The target is an ArsR family transcriptional regulator from Alphaproteobacteria.

Target sequence: MKPTDLTELKTNANVMAARLKMMSHPERLLMLCRMDEGEVSVTELVALTGLSQSSVSQHLAMLREEGVVTIRGEAQTRYYSLKDNVVRQIIHALCDICENSCE

Starting antibody Fv, with heavy (H:) and light (L:) chains each numbered sequentially: VH: QVQLQESGPGLVKPSETLSLTCTVSGGSINSGGHYWGWIRQPPGKGLEWIGSIIHSGYARYNPSLKSRVTISVDTSKNQFSLKMNSMTAADTAVYYCARSQTEHLDDDGRLVGPYIDYWGQGTLVTVSS VL: QSALTQPPSVSGAPGQRVAISCTGSSANIDPRFGVHWYQQLPRTAPKLLIYGYNNRPSGVPDRFSGSQSGTSASLVITGLQPEDEADYFCQSTRFLFHRIVFGTGTKVTVL

Computed backbone of the complex, before any changes:
């Protein structure tokens, strides 16, 4: 193993752990799965999660700060979508596993 | 108005691969916001969802069929397709392509899940030697 | 293969009310999303009849209505007409996995 491999491995593990922590909240996971399907408004995410609009906005702000989601404005409505390819692949893997196991 | 039309062979030999294409008119696959799916119905029997795909190419499949099914999309041709390997007599059915709405709010503000708003006419595929 | 349970058949005379039940587990009917209904006339493709709880697409008569309570849904046809003789399928969906689940189907016979 190269001399820097342990330092690089620990750095990568911290980044990946932070991404997993962002996905560990049930309602945040629901929002991410919906945003993977396409753009979605805050109002639709409120209906999906049953959370307050302020709570949804706080979750979206967290996801946006980490670069996981992106926002597009259209008139008075803001639309969110999934940006991060690593999170997208994790979402797809979770969906594929659960199709066979969560039933 | 959106229209969907299935095309492909009506006869397939046992163990061979079914290949069907759905051509979409009156709407665009590339605009997003919809699922594009395949459903089959054996003669005199019920409906079975095979799988669906979104414009980005991400597909989901019925777990019972997943090992032998591939769905793909070609947004430049406004088409999506089904390949199903290892066909048997039990796979004889009418095959429909379909468009589904994504999750959205109805006029009363209630959440509705995906439903099929447009069906193709269906094409009978017979598996026979 | 998972399926939603429907009666195999129901029948009624013209003008009568018939109801078609659709039941499933909580894994197959999420009460947050509603249940959808399709009508399949003989030798035709299915057609959307009711989406969500009780939304009718344009062209569907108001004698067709839907309802849902928990993991049970119902399609009601009032004022039954001879042209209503068809197969009816319910359908649910799961948000996280875009899994479409059809009911077993119900043949409506007009006596």
């Amino acid at each position: 193993m190269k001399p820097t491999d342990l330092t690089e491995l620990k750095t990568n593990a911290n980044v990946m752990a932070a991404r997993l922590k962002m996905m560990s909240h049930p309602e945040r996971l629901l929002m991410l799965c919906r945003m993977d399907e396409g753009e979605v408004s805050v109002t639709e995410l409120v209906a999906l999660t049953g959370l307050s609009q302020s709570s949804v906005s706080q979750h979206l702000a967290m996801l946006r700060e980490e670069g996981v989601v992106t926002i597009r404005g259209e008139a008075q409505t803001r639309y969110y979508s999934l940006k991060d390819n690593v999170v997208r692949q994790i979402i797809h893997a979770l969906c594929d596993i659960c199709e066979n196991s969560c039933e | 108005q959106v229209q969907l039309q299935e095309s492909g062979p009506g006869l397939v030999k046992p163990s061979e691969t079914l290949s069907l294409t759905c051509t979409v008119s009156g709407g665009s696959i590339n605009s997003g916001g919809h699922y594009w799916g395949w459903i089959r119905q054996p003669p005199g029997k019920g409906l079975e969802w095979i799988g669906s795909i979104i414009h980005s190419g991400y597909a989901r499949y019925n777990p019972s069929l997943k090992s032998r099914v591939t769905i793909s999309v070609d947004t430049s041709k406004n088409q999506f397709s089904l390949k199903m390997n290892s066909m048997t007599a039990a796979d004889t059915a009418v095959y429909y392509c379909a468009r589904s709405q994504t999750e959205h709010l109805d006029d009363d503000g209630r959440l509705v899940g995906p439903y099929i708003d447009y069906w193709g006419q269906g094409t009978l595929v017979t598996v026979s030697s | 293969q998972s399926a939603l349970t429907q009666p195999p058949s129901v029948s009624g005379a013209p003008g009568q009310r018939v109801a078609i039940s659709c039941t499933g587990s909580s894994a197959n009917i999420d009460p947050r999303f509603g249940v959808h209904w399709y009508q399949q006339l003989p030798r035709t493709a299915p057609k959307l009849l009711i989406y969500g709880y009780n939304n009718r697409p344009s062209g569907v008569p108001d004698r067709f209505s839907g309802s849902q309570s928990g993991t049970s849904a119902s399609l009601v046809i009032t004022g039954l007409q001879p042209e209503d003789e068809a197969d009816y399928f319910c359908q649910s969906t799961r948000f996280l996995f875009h899994r479409i689940v059809f009911g077993t189907g119900t043949k409506v016979t007009v006596l």

All structures and all effects of sequence changes are computed predictions, not measurements.

Step 1 combines H:L105R, L:R32F, L:L96Y and L:F97M, and the predicted outcome is a large loss of affinity. In the starting design, H:L105 lies against T43, E44 and A47 (unprefixed residues are the target's), and L:R32 hydrogen-bonds to the L48 backbone. L:L96 touches L30 and C33, while L:F97 touches C98 and E99. The variant cannot be placed reliably on the target, so no single replacement can be blamed, and the start remains the working design.

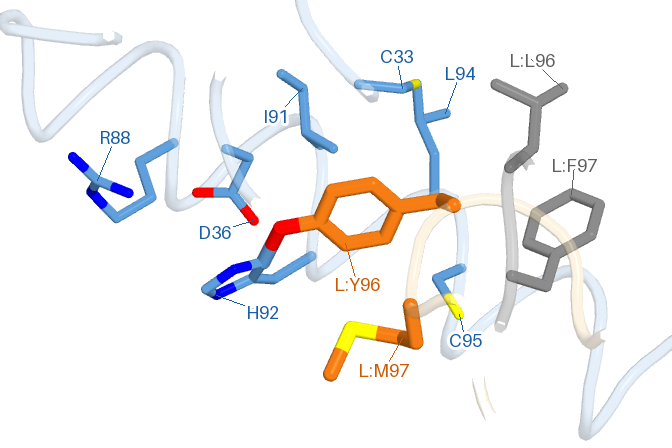
L:L96Y and L:F97M near target C33, H92 and C95, with old side chains gray, new ones orange and target residues blue. Throughout, dashed lines are the polar contacts of just the one model drawn; some don't hold up in repeat predictions, and the text doesn't count them.

In step 2, the replacements H:Y61M, H:L105V, L:R32G and L:F33T are predicted to reduce affinity sharply. H:Y61 and L:F33 only graze E99 and L48, respectively. Valine shortens the reach of H:105, and glycine removes the L:R32 side chain. Either could weaken the fit, but the binding mode is too uncertain to tell.

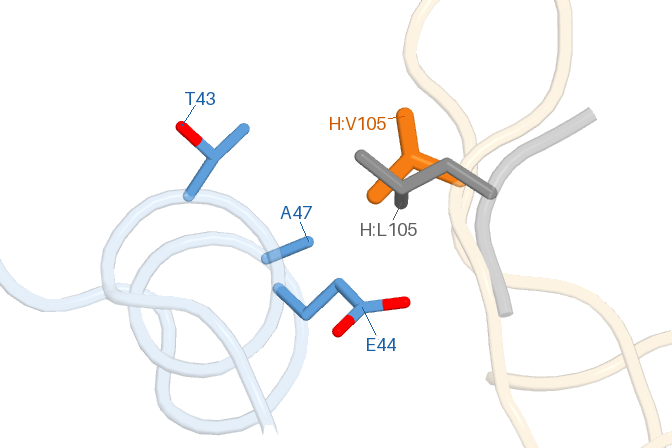
H:L105V beside target T43, E44 and A47.

In the step 3 variant, carrying H:I54R, H:L111F, L:F95H and L:F97Y, predicted recognition is far poorer than in the working design. H:I54 originally brushes D36, H:L111 rests on L48, and L:F95 covers L30 and L48. A more polar histidine may suit those leucines badly, although without a dependable complex this is conjecture.

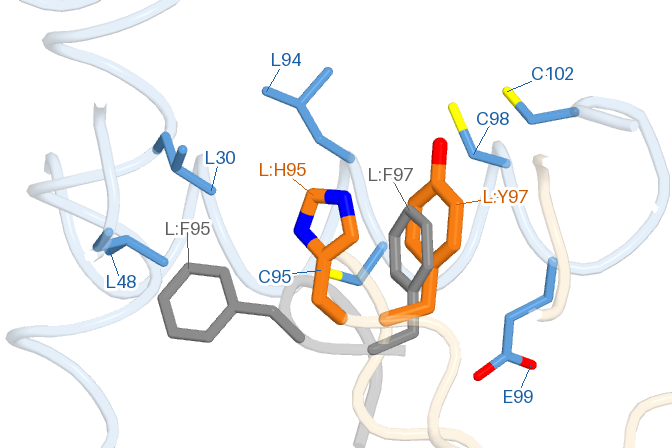
L:F97Y and L:F95H with target L30, L48, C98 and E99.

For H:T102V alone, step 4 predicts a large gain of affinity, and the variant becomes the working design. The threonine, in the third heavy-chain loop, makes only marginal contact with R34, whereas valine packs against E37. The two are similar in shape, so exchanging a hydroxyl for a methyl probably suits the nonpolar stretch of the target's side chains here. H:I54 also settles against D36, while L:R99 loses a salt bridge to the target's E103.

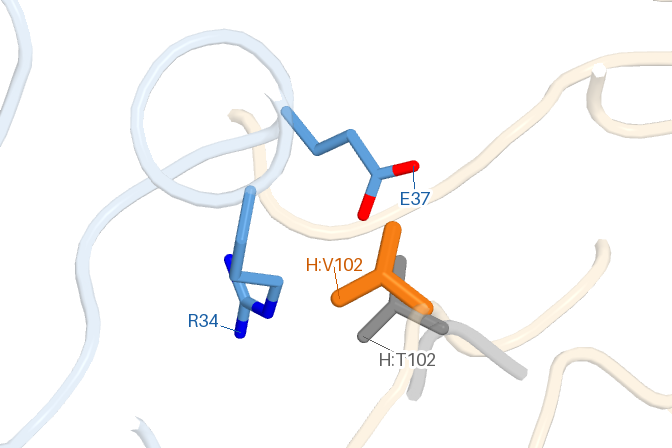
H:T102V with target R34 and E37.

In step 5, the replacements H:I54V, H:V102W, L:R32W and L:F95Y are expected to lower affinity greatly. Beforehand, H:I54 contacts D36, H:V102 contacts E37, L:R32 skims L48, and L:F95 lies across L30, R34 and L48. Tryptophan may overfill the space at H:102, but no reliable arrangement emerges to show this, and the set is dropped.

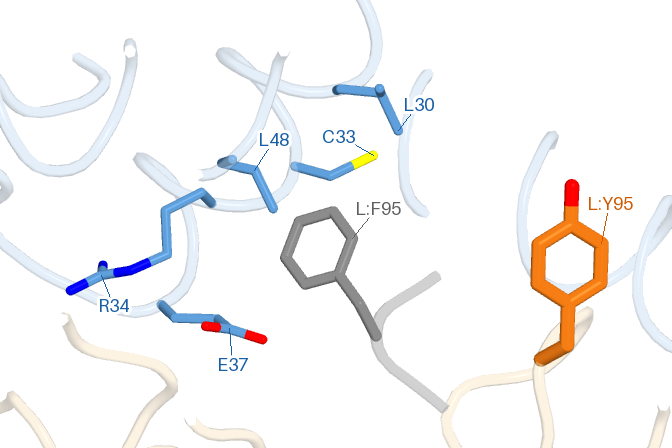
L:F95Y, laid onto the earlier design's pose, near target L30, R34 and L48.

In the H:G33Q variant of step 6, predicted recognition is poorer than in the working design. This glycine, in the first heavy-chain loop, forms a backbone-to-backbone hydrogen bond with E37. Glutamine loses that bond and only grazes E39. H:Y58 also loses hydrogen bonds to D96 and the H92 backbone, and H:I54 leaves D36. New contacts from L:H98 to E37 and L:R99 to the target's E103 do not compensate. Glycine probably permits a close approach or backbone shape that a side chain disturbs.

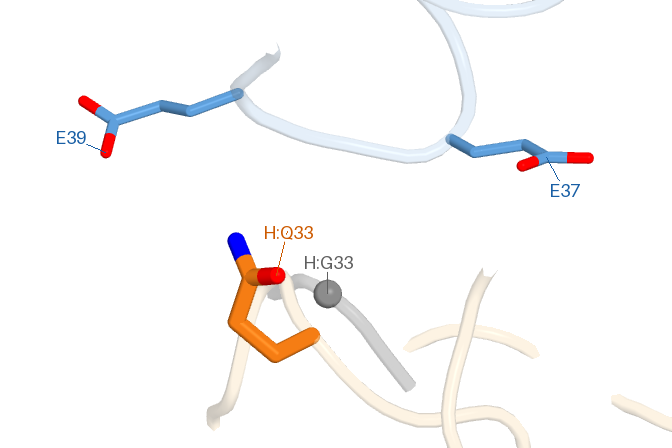
H:G33Q with target E37 and E39.

Step 7 combines H:S100A, L:T93A, L:F95W and L:F97P, with a predicted gain of affinity, and all four are carried forward. Neither H:100 nor L:93 contacts the target steadily, before or after. L:W95 covers L30, R34 and L48 as phenylalanine did, and its larger ring may fill that surface better. L:P97 gives up the packing on C98 and E99 and just reaches the target's E103. H:L105 gains a backbone hydrogen bond to E44, while contacts from H:E103 to R34 and L:R99 to E99 are reduced or lost. The gain belongs to the set as a whole.

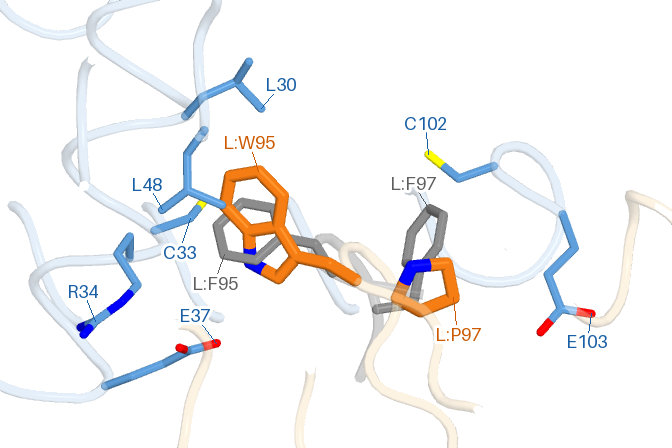
L:F95W and L:F97P with target L30, R34, L48 and E103.

In step 8, the replacements H:G33D, H:S56R, L:F33N and L:W95L are predicted to weaken binding severely. H:S56 sits at the edge of D36, R88 and H92, and L:F33 now rests on L48. The set removes two aromatic rings from around L48 and puts a negative charge in place of the glycine bonded to E37. These are plausible costs, but the variant has no trustworthy placement to distinguish them.

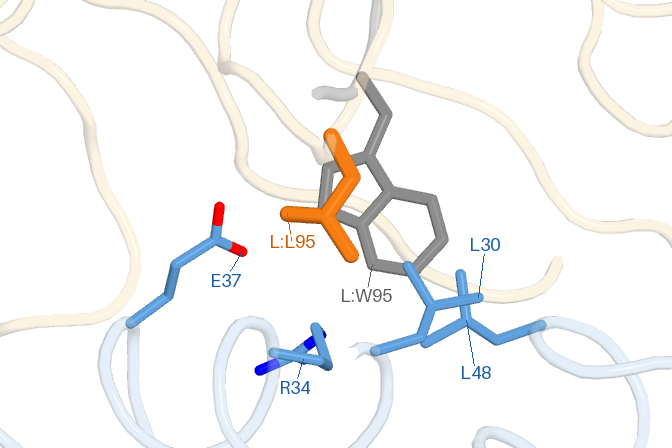
L:W95L with target L30, R34, E37 and L48.

In the step 9 variant, with H:E103I and H:P114G, predicted recognition improves, and this becomes the working design. H:E103 held a negative charge close to E37. Isoleucine removes that likely repulsion, keeps the backbone hydrogen bond to R34 and adds nonpolar contact with L48. Packing of H:I54 on D36 and H:V102 on E37 is lost. H:114 has no steady target contact in either form, but glycine could alter the loop's flexibility, so isoleucine cannot take sole credit.

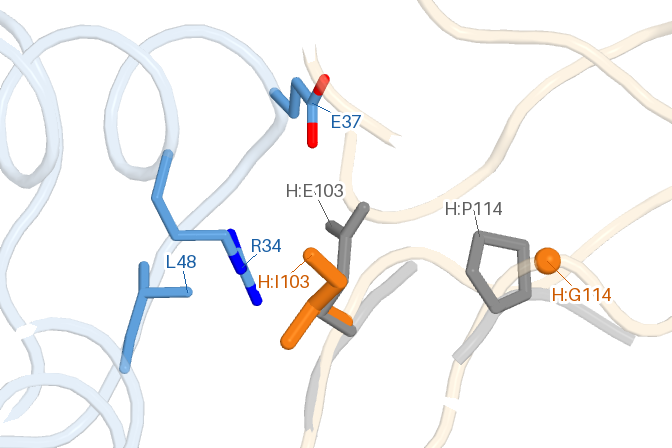
H:E103I and H:P114G with target R34, E37 and L48.

For H:G33L with H:V102I, step 10 predicts a loss of affinity. Isoleucine keeps the contact that valine now makes with R34 and extends to E37. Leucine, however, loses the backbone bond to E37 and only brushes E39, and the H:L105 bond to E44 disappears. The resemblance to step 6 points toward H:33, although the two replacements are not separated.

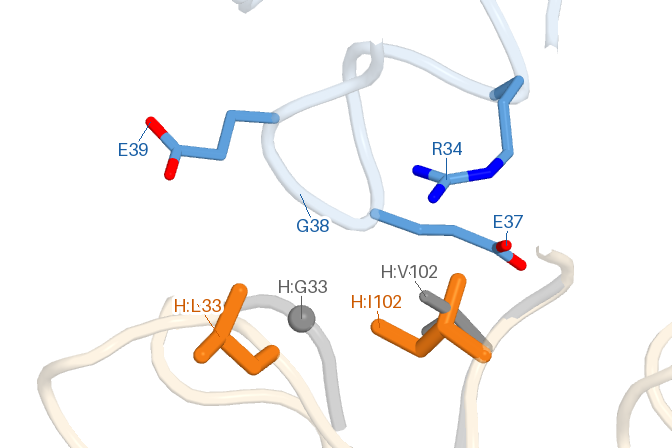
H:V102I and H:G33L with target R34, E37 and E39.

In step 11, the H:L111Y replacement is expected to reduce affinity. Tyrosine retains leucine's packing on A47 and L48 and adds a hydrogen bond to the E44 backbone. Nearby, H:V102 shifts from R34 to E37, and H:I103 packs on R34. These contacts do not explain the loss.

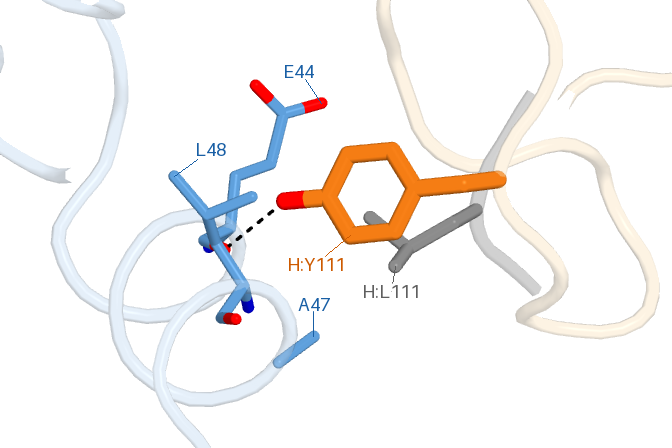
H:L111Y with target E44, A47 and L48.

In the H:L111I variant of step 12, predicted recognition falls below that of the working design. Isoleucine keeps A47 but loses L48. Since the two side chains are equal in size, leucine's shape seems to matter: branching farther from the backbone may let it span both residues.

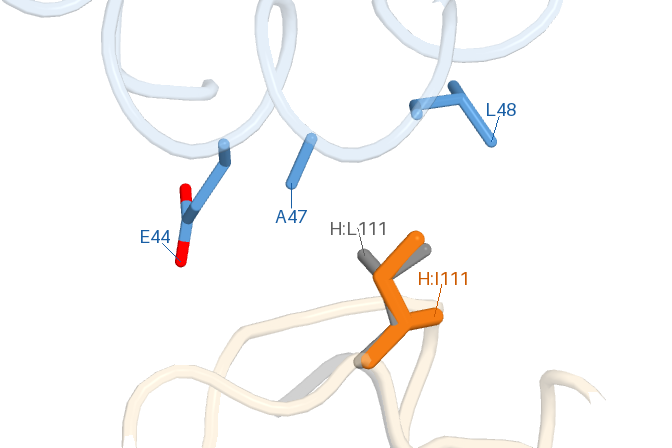
H:L111I with target E44, A47 and L48.

Step 13 combines H:G33L, H:H55D, H:S56P and H:L111V, and the predicted outcome is a large loss of affinity. H:L33 trades the E37 backbone bond for packing on G38, and H:V111 reaches A47 but not L48. H:55 loses its light contacts with D36, E37 and G38, as does H:56 with R88 and H92. H:Y58 loses its hold on D96 and its bond to H92. Added packing by H:I54 and H:V102 on E37, and by H:K66 on E99, apparently cannot offset these losses.

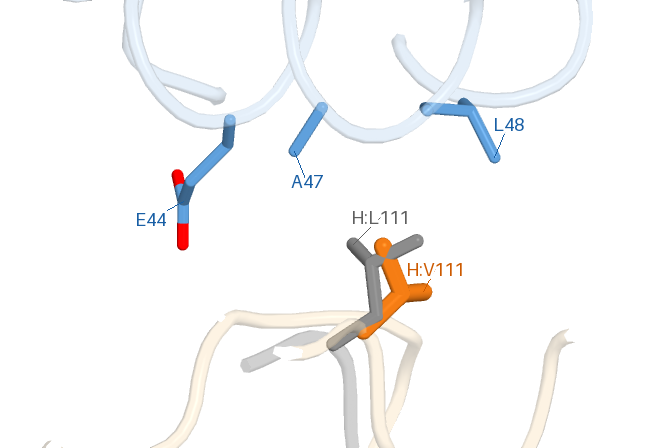
H:L111V with target E44, A47 and L48.

In step 14, the replacements H:G33R and H:L111P are predicted to reduce affinity greatly. Arginine packs against E39 and forms a salt bridge with it, but the backbone bond to E37 is gone. Proline touches A47 without L48. H:Y58 stops packing on D96, and H:L105 loses its bond to E44. Even a well-matched charge fails to rescue this pair.

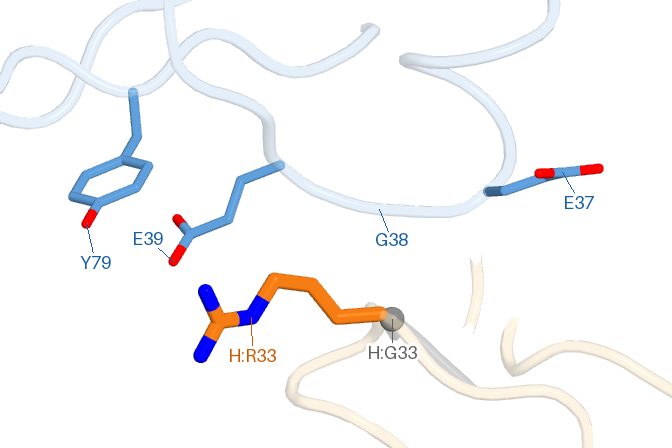
H:G33R with target E37, G38 and E39.

In the step 15 variant, carrying H:G33D, H:R60I, H:V102W and H:L105F, predicted recognition is far poorer than in the working design. H:R60 normally lies on C95 and pairs with E99, a salt bridge that isoleucine cannot make. The set also replaces the glycine at E37 and adds bulk against R34 and the T43–A47 patch. No credible complex results, leaving the individual effects unresolved.

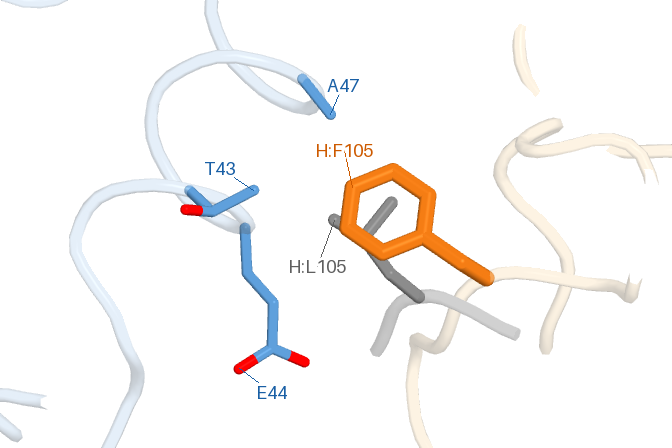
H:L105F beside target T43, E44 and A47.

The best design overall is that of step 9, with a confidently modelled interface and far better predicted binding than the start. It carries H:S100A, H:T102V, H:E103I, H:P114G, L:T93A, L:F95W and L:F97P.

Final sequences: VH: QVQLQESGPGLVKPSETLSLTCTVSGGSINSGGHYWGWIRQPPGKGLEWIGSIIHSGYARYNPSLKSRVTISVDTSKNQFSLKMNSMTAADTAVYYCARAQVIHLDDDGRLVGGYIDYWGQGTLVTVSS VL: QSALTQPPSVSGAPGQRVAISCTGSSANIDPRFGVHWYQQLPRTAPKLLIYGYNNRPSGVPDRFSGSQSGTSASLVITGLQPEDEADYFCQSARWLPHRIVFGTGTKVTVL

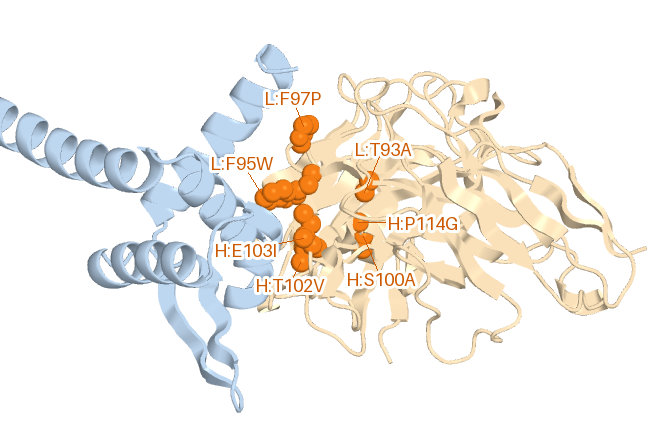
The final complex, with the target pale blue, the binder pale orange and side chains that differ from the start as orange spheres.

The predictions favor nonpolar side chains of well-matched shape over the target's L30, C33, R34, A47 and L48: valine at H:102, isoleucine at H:103, leucines at H:105, H:111 and L:96, and an aromatic ring at L:95. Of these, only H:V102 and H:L111 are supported by single replacements. In the final model, E37 is held by hydrogen bonds from the H:G33 backbone, H:Y35 and L:W95. On the target's C-terminal helix, H:Y58 bonds to H92 and D96, while the positive charges of H:R60 and H:K66 pair with E99.

The predictions argue against adding a side chain at H:33, exchanging leucine at H:111 and, less directly, placing a negative charge beside E37. An extra hydrogen bond or salt bridge does not by itself secure a predicted gain, and the sets that change several packing residues at once mostly fare poorly.